Changing an antibody Fv against an archaeal sulfur carrier protein, one mutant at a time

The target is the sulfur carrier subunit of molybdopterin synthase from an unclassified euryarchaeon, and the chain shown may be only one domain of it. This small protein carries the sulfur used in making the molybdenum cofactor.

Target sequence: MNDAGGVKITLLAFGPLAETLNWKRNELTVPHSTKIDAVLRILEIDEWKSQGLLVAINGLRCGFEAELGQGDELALLPPVSGG

The binder is an antibody Fv, with a heavy chain (HC) and a light chain (LC). Residues are numbered straight along each chain as shown, not by an antibody scheme.

Starting Fv, HC then LC: VH: QVQLVQSGAEVKKPGSSVKVSCKASGGTLKIYNISWVRQAPGQGLEWMGWILDPDIPPNYAQKFQGRVIITADESSNTAYMELNSLKSEDTAVYYCAKLRPLSSKGINSTIRLIIAIWGQGTMVTVSS VL: DIVLTQTPLSLPVSLGDQASISCRSSQSLVDSNGDNFLHWYLQKPGQSPKLLIYKASNRESGVPDRFSGSGSGTDFTLKISRVEAEDLGVYFCSQNYYPDYYTFGAGTKLELK

Computed backbone of the complex, before any changes:
Amino acid sequence: MNDAGGVKITLLAFGPLAETLNWKRNELTVPHSTKIDAVLRILEIDEWKSQGLLVAINGLRCGFEAELGQGDELALLPPVSGG
Amino acid sequence: QVQLVQSGAEVKKPGSSVKVSCKASGGTLKIYNISWVRQAPGQGLEWMGWILDPDIPPNYAQKFQGRVIITADESSNTAYMELNSLKSEDTAVYYCAKLRPLSSKGINSTIRLIIAIWGQGTMVTVSS
Amino acid sequence: DIVLTQTPLSLPVSLGDQASISCRSSQSLVDSNGDNFLHWYLQKPGQSPKLLIYKASNRESGVPDRFSGSGSGTDFTLKISRVEAEDLGVYFCSQNYYPDYYTFGAGTKLELK
């Protein structure tokens, strides 16, 4: 349910990942304390991890085990060519 | 090519429980974003709940709250749905189904998951 | 609850006919971006449901272009331009306007006269 203890996060996609997703910014509601790993699996982009995907919460680089809270911005940062 | 292969048909007595398995196979996909839907004979479809990730609590439709337990086991790539306190009206085909995300181009849009790939179904008959 | 009402409940056809199936929602399924969270499934005899149309008008991969969906808000239509034998079965509309809440129409059985 929309109000069943969920938090709303903003997803920011960049580069080739944004092209694959066909969006640059979107929202997702997840349970409180959901890890970034779980978000990647829900979005079906967890294979990008092996391609060098980096993540940041509110502009701060972090690991995939980091937990998400209400209003967090999750940036999804694929590697760039030449890099 | 995700294939969802469910356990076989079951005949149960009222008051008992049933646990249906759903294994994802035939591809590289893991057992994430799994929904359960049932269909009574000659009737429409009822959504029962989902488990999006083994580390996230399942979400249940209100009608089944308290009677249904949905789990996933990453090591066996298998999801389960257990329905307790069975009644004759629980006689139905039970489907597991894989959800996929829907994209949206709007600012402040919310990602939704659509029921996309269905298992073959498991007939559960509840009779005395 | 969001109730979906399908009409007709039974639709007898001859092969090659056009067919039209209606789904009406008890409340609007369109969001502020113009996306309609109404989807269509086909359940062929003895088979599980298969997704045909998502977000009112988008064909799922592998679905023939004789299937088209239209409508917005509360009124939606699925059309088949030339019915083939493989199209026979029960058609369901479904909605998930709220992300974790799904309901289905009662179905429309497409069958030979």

The site on the target has two main parts. One is a helical stretch with Ala38, Arg41, Ile42, Leu43 and Asp46, plus Glu44 close by. The other is a strand running from Arg25 to Thr29, with Trp23 and Lys24 just before it. So the binder faces greasy patches, charges of both signs and an exposed strand edge. In the starting model, HC Asp53 and Asp55 pair with target Arg41, HC Ile111 sits among Trp23, Asn26, Leu28 and Leu43, and the third heavy-chain loop (CDR-H3) runs along the strand.

Nothing here has been tested at the bench: the structures are computed, and so is every effect on binding. Each mutant is built on the current lead, which at first is the starting Fv.

The first mutant carries HC Y32R, in CDR-H1. The complex between the target and the Y32R variant is predicted to bind less tightly than the current lead, so the lead stays. The old Tyr32 lies against target Arg41. The new Arg32 keeps that contact, adds a side-chain hydrogen bond to the backbone of Arg41, and forms a salt bridge with Asp46. HC Lys98 also pairs with Glu44. On paper that is a gain, and the contacts don't explain the poorer prediction.

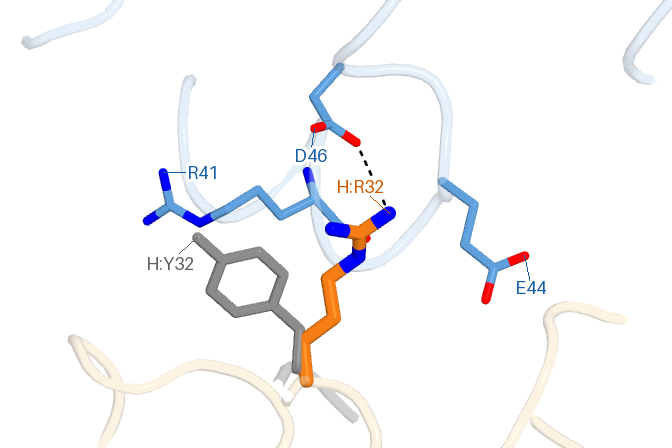
Close-up of HC Y32R with target residues Arg41, Glu44 and Asp46; the old side chain is gray, the new one orange and the target blue. Here and below, any dashes link polar atoms that lie close in one sampled model; the text follows the consensus of the predictions, so the two can differ.

Next come HC L52F and N59G in CDR-H2, together with HC N108S in CDR-H3. Mutant L52F/N59G/N108S: predicted target binding diminished, and the lead is unchanged. Phe52 still rests on target Ile42, as Leu52 does. Asn59 has only a marginal contact with Met1, and Gly59 has none. The clearest loss is at 108, where the Asn side chain hydrogen-bonds to Arg25 and Ser merely sits near Arg25 and Glu27. Ser is shorter, which may be why the bond goes, though the three mutations can't be separated.

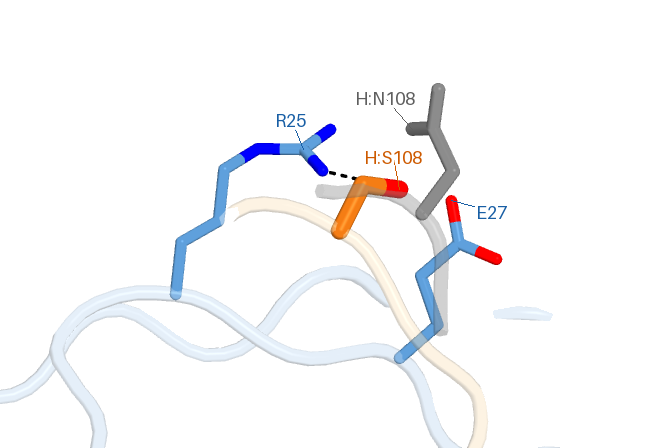
Close-up of HC N108S with target residues Arg25 and Glu27.

The third mutant combines HC T28R in CDR-H1 with S103M and I111T in CDR-H3. What this trio does, basically, is reduce predicted binding by a large margin, so it is dropped. Arg28 gains a salt bridge with target Glu47, and Met103 now covers Trp23. At 111, Ile reaches Trp23, Asn26, Leu28 and Leu43, while Thr keeps only Leu28 as a packing partner. Thr111 does hold the backbone pairing with Glu27 and adds hydrogen bonds to Asn26 and Glu27. A likely reason for the drop is that a smaller, more polar side chain suits this greasy patch poorly, but the other two mutations could contribute.

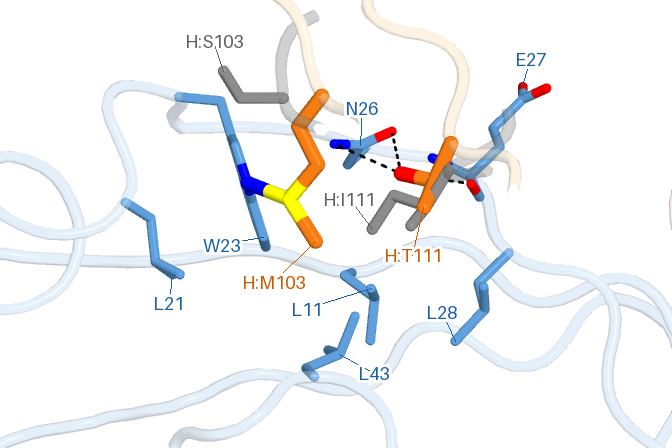
Close-up of HC I111T and S103M with target residues Leu11, Leu21, Trp23, Asn26, Glu27, Leu28 and Leu43.

Now HC I107V and T110H, both in CDR-H3, go in with LC E60F in CDR-L2. The variant has been scored against the current lead, and its predicted binding is judged better; all three mutations are carried forward. Val107 stays at the fringe near Arg25, as Ile107 does, and LC position 60 is clear of the target either way. His110 gains a backbone hydrogen bond to Asn26 and lies against Glu27, where Thr110 makes only slight contact. Elsewhere, HC Arg100 now pairs with Glu44 and HC Ser103 hydrogen-bonds to Asn26. The added polar contacts may help, but no single mutation can take the credit.

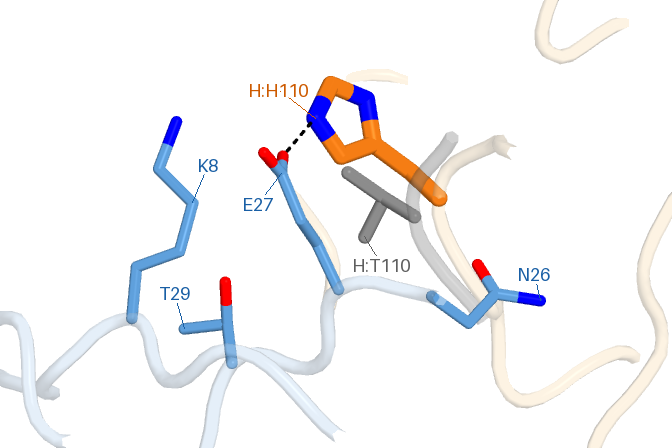
Close-up of HC T110H with target residues Lys8, Asn26, Glu27 and Thr29.

HC S109G is tried alone, in the middle of CDR-H3. Relative to the current lead, S109G is predicted to make an equivalent binder of the target, and it is not kept. In the lead, Ser109 pairs with target Glu27 backbone to backbone. Gly109 does the same and adds a backbone hydrogen bond to Asn26, while HC Lys98 picks up a salt bridge with Glu44. Since the main bond here belongs to the backbone, losing a small side chain probably costs little.

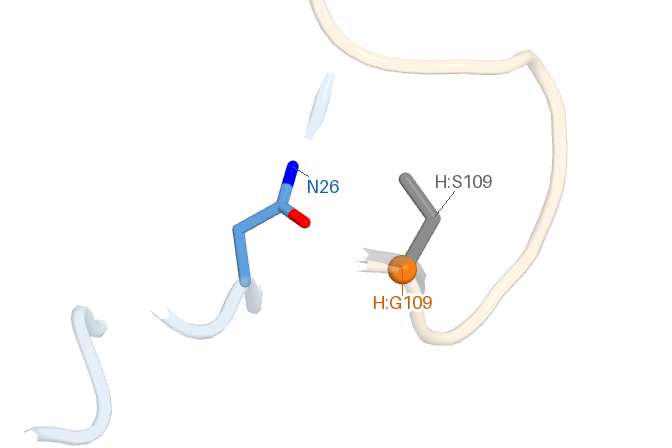
Close-up of HC S109G with target residue Asn26.

The next mutant has HC N33F in CDR-H1, HC N59L in CDR-H2 and LC P99E in CDR-L3. With these applied, binding to the target is presumably much reduced, and the lead stands. The side chain of Asn33 hydrogen-bonds to the backbone of Ile42; Phe33 instead lies over Arg41 and Ile42. LC Pro99 sits against Thr29, and Glu99 nearly loses that contact. The HC Asp55 salt bridge with Arg41 goes too, as does the contact of HC Ile56 with Pro31. Position 59 is off the target before and after. One plausible factor is that Phe has no polar group to replace the Asn bond, but this is a joint result.

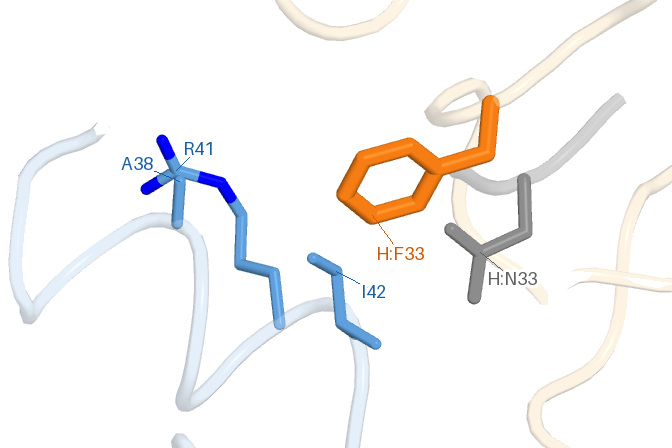
Close-up of HC N33F with target residues Ala38, Arg41 and Ile42.

HC Y32D, HC S109E and LC Q27K follow, in CDR-H1, CDR-H3 and CDR-L1. The complex between the target and this variant is predicted to bind far less tightly than the current lead, so nothing is kept. Tyr32 leans on Arg41, but Asp32 makes no steady contact, and the Asp55 salt bridge with Arg41 disappears as well. Glu109 keeps the backbone pairing with Glu27 and gains a backbone bond to Asn26. Its negative charge next to target Glu27 may be unfavorable. LC residue 27 doesn't reach the target in either form.

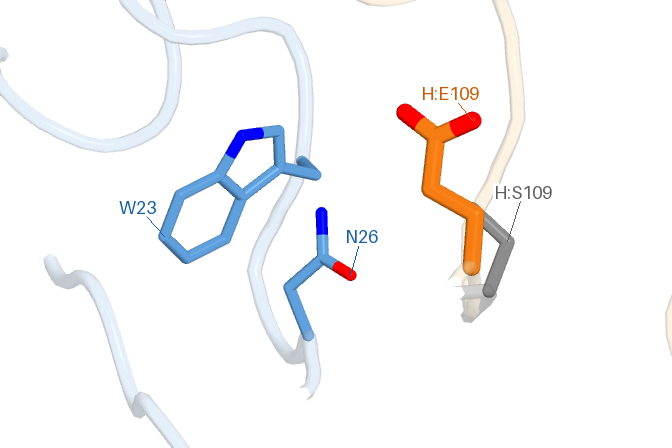
Close-up of HC S109E with target residues Trp23 and Asn26.

HC Y32R returns, this time with HC G106K and H110T in CDR-H3. Mutant Y32R/G106K/H110T; the predicted target binding is enhanced, and it becomes the current lead. Arg32 rests on Arg41 and pairs with Asp46. Thr110, the original residue, keeps the backbone bond to Asn26 but gives up the His contact with Glu27. Lys106 touches nothing yet, and the Ser109 side chain gains a hydrogen bond to Asn26. The Arg32–Asp46 pair looks favorable by charge, but it also forms in the first, poorer mutant, so it can't explain the gain alone.

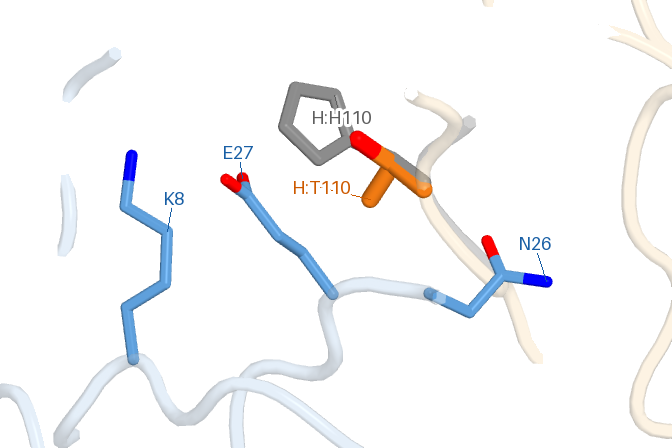
Close-up of HC H110T with target residues Lys8, Asn26 and Glu27.

Then HC D55S in CDR-H2, HC S103Y in CDR-H3 and LC N33D in CDR-L1 are made together. What this set does, basically, is leave predicted binding about as it was, so the lead isn't replaced. Ser55 loses the Asp salt bridge with Arg41. LC Asp33 puts a negative charge near Glu27, where LC Asn33 has a hydrogen bond. Against that, Tyr103 trades the Ser bond to Asn26 for a side-chain bond to the backbone of Leu21 and contact with Trp23. HC Asn33 also meets Ile42, and HC Leu52 meets Pro31. The new aromatic contact with Trp23 may offset some of the losses.

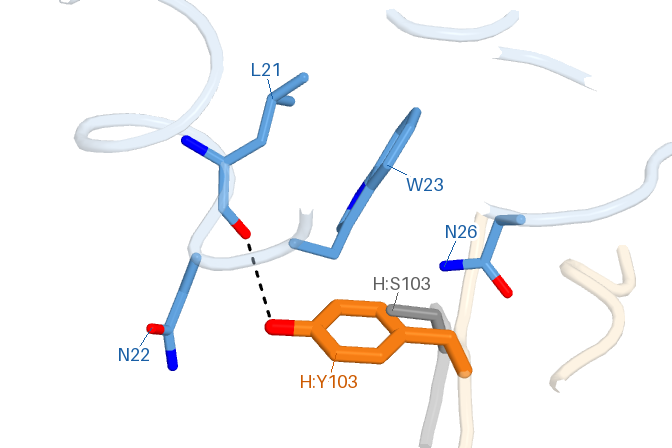
Close-up of HC S103Y with target residues Leu21, Asn22, Trp23 and Asn26.

The next combination is HC L29Y and R32I in CDR-H1 with HC S103T in CDR-H3. The variant has been scored against the current lead, and its predicted binding is judged about equivalent; the lead remains. Ile32 still covers Arg41 but, having no charge, drops the salt bridge with Asp46. Thr103 contacts Trp23 instead of hydrogen-bonding to Asn26, and position 29 stays away from the target. Perhaps the Trp23 contact makes up for the lost charge pair, but the mutant can't show whether either change matters alone.

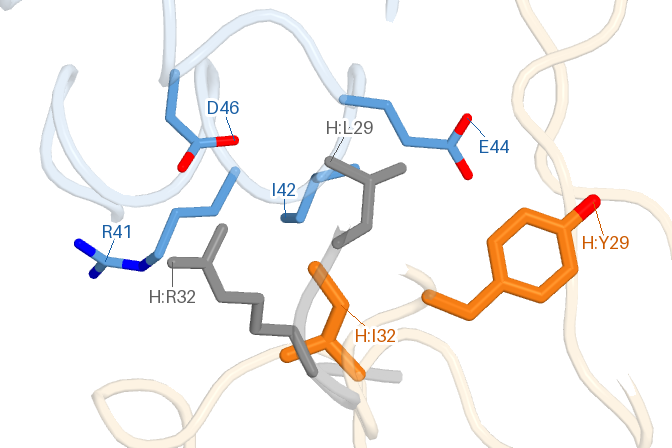
Close-up of HC R32I and L29Y with target residues Arg41, Ile42, Glu44 and Asp46.

LC Y101T is a single mutation in CDR-L3. Relative to the current lead, Y101T is predicted to make the binder an equivalent one, and it isn't carried forward. Neither Tyr101 nor Thr101 has a steady contact with the target. That probably explains the flat result: even a big change in size and aromaticity matters little where nothing is being touched.

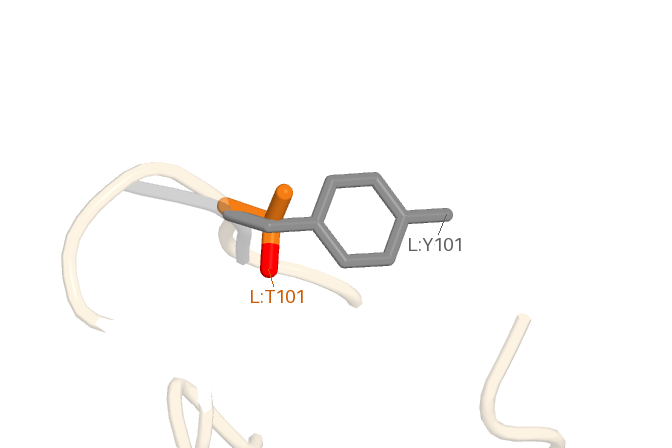
Close-up of LC Y101T, with no target residue close enough to be drawn.

HC S109G comes back on its own, now with Arg32, Lys106 and Thr110 in the background. With S109G applied, binding to the target is presumably enhanced, and this mutant becomes the current lead. The Ser side-chain bond to Asn26 is replaced by a backbone bond from Gly109, and the pairing with Glu27 stays. Around it, HC Lys106 now hydrogen-bonds to Asn22 and pairs backbone to backbone with Lys24, and the HC Lys105 backbone bonds to Asn26. Ser103 and Thr110 lose their bonds to Asn26. Gly has no side chain, which may leave the loop room to settle along the strand.

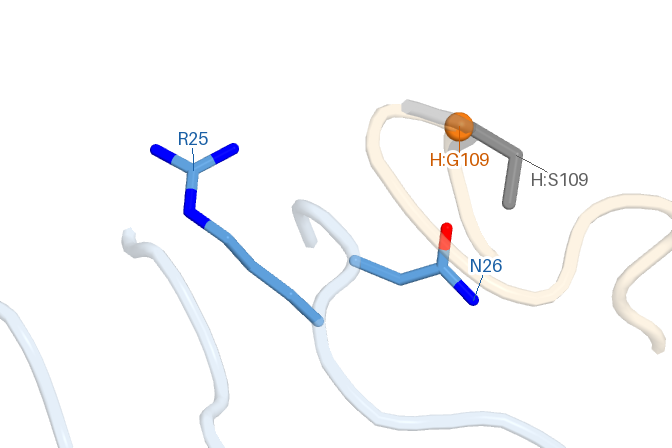
Close-up of HC S109G with target residues Arg25 and Asn26.

HC N59L, HC P101I and LC D100W are tested next, in CDR-H2, CDR-H3 and CDR-L3. The complex between the target and this variant is predicted to bind less tightly than the current lead, so the lead holds. Trp100 on the LC gains Ala4, Gly5 and Thr29, where Asp100 only grazes Asn2. On the HC, Pro101 touches Ile42, Leu43 and Glu44, while Ile101 keeps only Leu43, and Ile111 loses its own contact with Leu43. Leu59 adds just a marginal contact with Asn2. The large aromatic residue probably doesn't repay what is lost around Leu43.

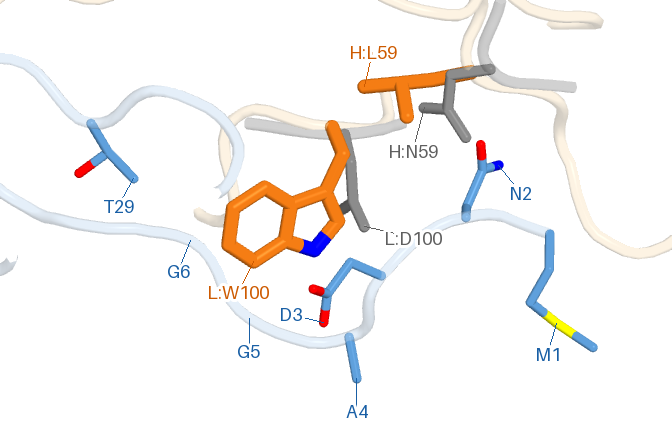
Close-up of LC D100W and HC N59L with target residues Met1, Asn2, Asp3, Ala4, Gly5, Gly6 and Thr29.

The next mutant changes CDR-H3 at three places: HC S103D, K106M and G109N. Mutant S103D/K106M/G109N; the predicted target binding is strongly diminished, and the lead is unchanged. Lys106 hydrogen-bonds to Asn22 and pairs with the backbone of Lys24 and Arg25; Met106 has no steady contact. Asn109 keeps Glu27 but loses the backbone bond to Asn26. The Lys105 bond to Asn26 and the Asn108 backbone pairing with Arg25 go too. Position 103 stays marginal. Met can't replace the polar side-chain bond of Lys, which may be part of the story, though Asn109 may matter as much.

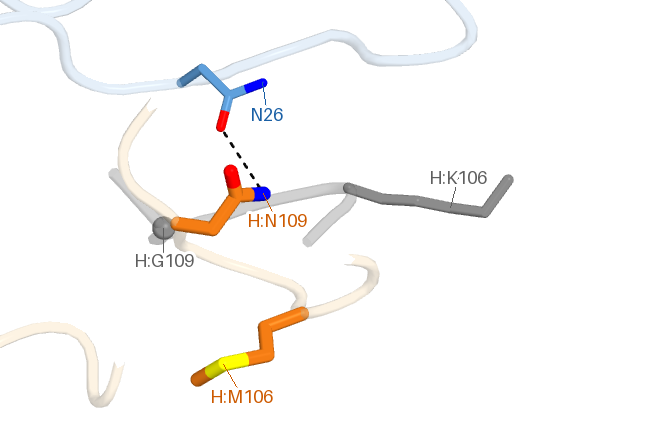
Close-up of HC K106M and G109N with target residue Asn26, the old binder laid onto the new pose.

HC V107D is a single mutation in CDR-H3. What V107D does, basically, is leave predicted binding about as it was, and it isn't adopted. Val107 sits loosely near Lys24, Arg25 and Asn26, and Asp107 settles against Lys24. The charges are opposite, but no salt bridge forms in the model, which may be why the swap brings no clear gain.

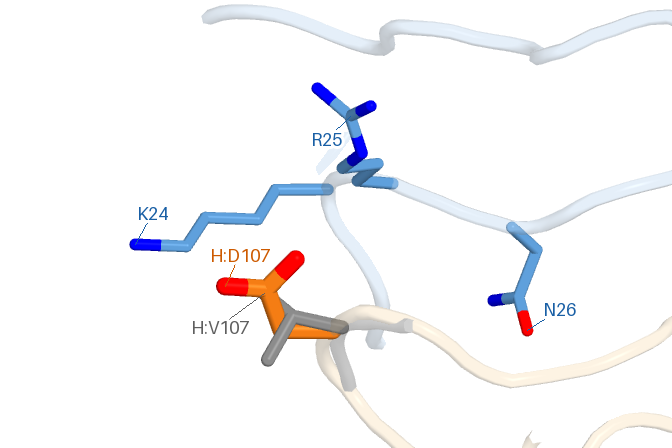
Close-up of HC V107D with target residues Lys24, Arg25 and Asn26.

HC D53W in CDR-H2 is joined by HC R100Y and K105D in CDR-H3. The variant has been scored against the current lead, and its predicted binding is judged worse; the lead stays. Trp53 lies on Arg41 but gives up the salt bridge and the contact with Ala38. Tyr100 loses both the contact and the salt bridge that Arg100 has with Glu44. Asp105 loses the backbone bond to Asn26, and Lys106 and Asn108 lose their backbone pairing with the strand; only Thr110 gains a bond to Asn26. Losing two opposite-charge pairs is a likely cost, but the loop changes as well.

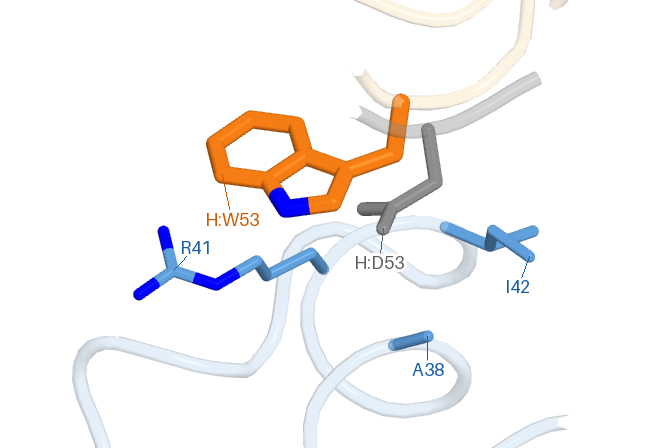
Close-up of HC D53W with target residues Ala38, Arg41 and Ile42.

The last mutant has HC D55E in CDR-H2 with LC P99H and D100F in CDR-L3. Relative to the current lead, this set is predicted to make the binder a poorer one, so it is not kept. Glu55 has the same charge as Asp but one more carbon, and it loses the salt bridge with Arg41. The LC gains a lot: His99 bonds to Asp3 and Thr29, and Phe100 spreads over Gly5, Gly6, Thr29, Val30 and Pro31. Meanwhile, HC Lys105 loses Asn26, and Lys106 loses Asn22 and Lys24. The new light-chain contacts apparently don't make up for the heavy-chain bonds that go.

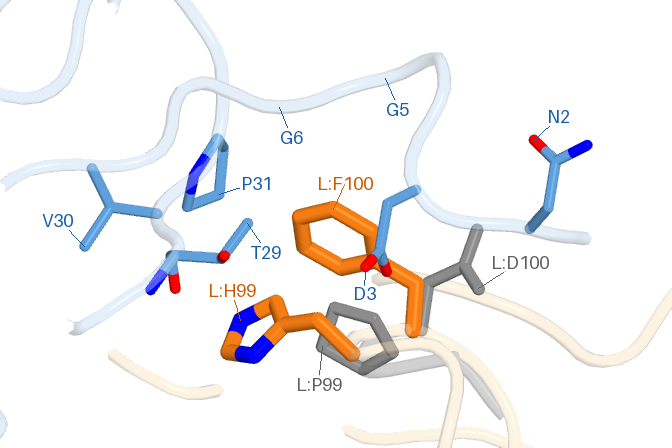
Close-up of LC D100F and P99H with target residues Asn2, Asp3, Gly5, Gly6, Thr29, Val30 and Pro31.

The best design is therefore the second S109G mutant. Compared with the starting Fv it carries HC Y32R, G106K, I107V and S109G plus LC E60F, with HC Thr110 back to the original residue. It is predicted to bind far better than the start.

Final Fv, HC then LC: VH: QVQLVQSGAEVKKPGSSVKVSCKASGGTLKIRNISWVRQAPGQGLEWMGWILDPDIPPNYAQKFQGRVIITADESSNTAYMELNSLKSEDTAVYYCAKLRPLSSKKVNGTIRLIIAIWGQGTMVTVSS VL: DIVLTQTPLSLPVSLGDQASISCRSSQSLVDSNGDNFLHWYLQKPGQSPKLLIYKASNRFSGVPDRFSGSGSGTDFTLKISRVEAEDLGVYFCSQNYYPDYYTFGAGTKLELK

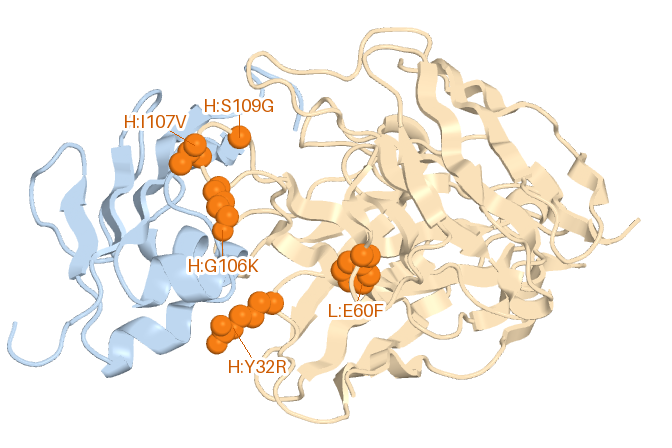
The whole final complex, target pale blue and binder pale orange, with the side chains that differ from the start as orange spheres.

So what does this target want? The predictions favor a CDR-H3 that lies along the Lys24–Glu27 strand and bonds through its backbone. Gly at HC 109 suits that: alone, it is neutral in one background and better in another, while Glu and Asn there appear only in much poorer combinations. Keep Lys at 106 and Asn at 108, whose side chains bond to Asn22 and Arg25; their replacements also come in poorer groups.

Around Trp23, Leu28 and Leu43, the model favors a greasy residue such as Ile at HC 111, with Pro at 101 beside it. For charge, keep Asp53 facing Arg41 and Arg100 facing Glu44. Asp55 is less certain, since Ser is tolerated in one combination while Glu sits in a poorer one. Arg32 can pair with Asp46, but its value depends on the background. In CDR-H1, a polar Asn33 looks safer than Phe.

Avoid trading heavy-chain bonds for bulky aromatics at LC 99 and 100, since extra contacts there come with poorer predictions. HC 107 and LC 101 look tolerant, so they are poor places to expect big gains.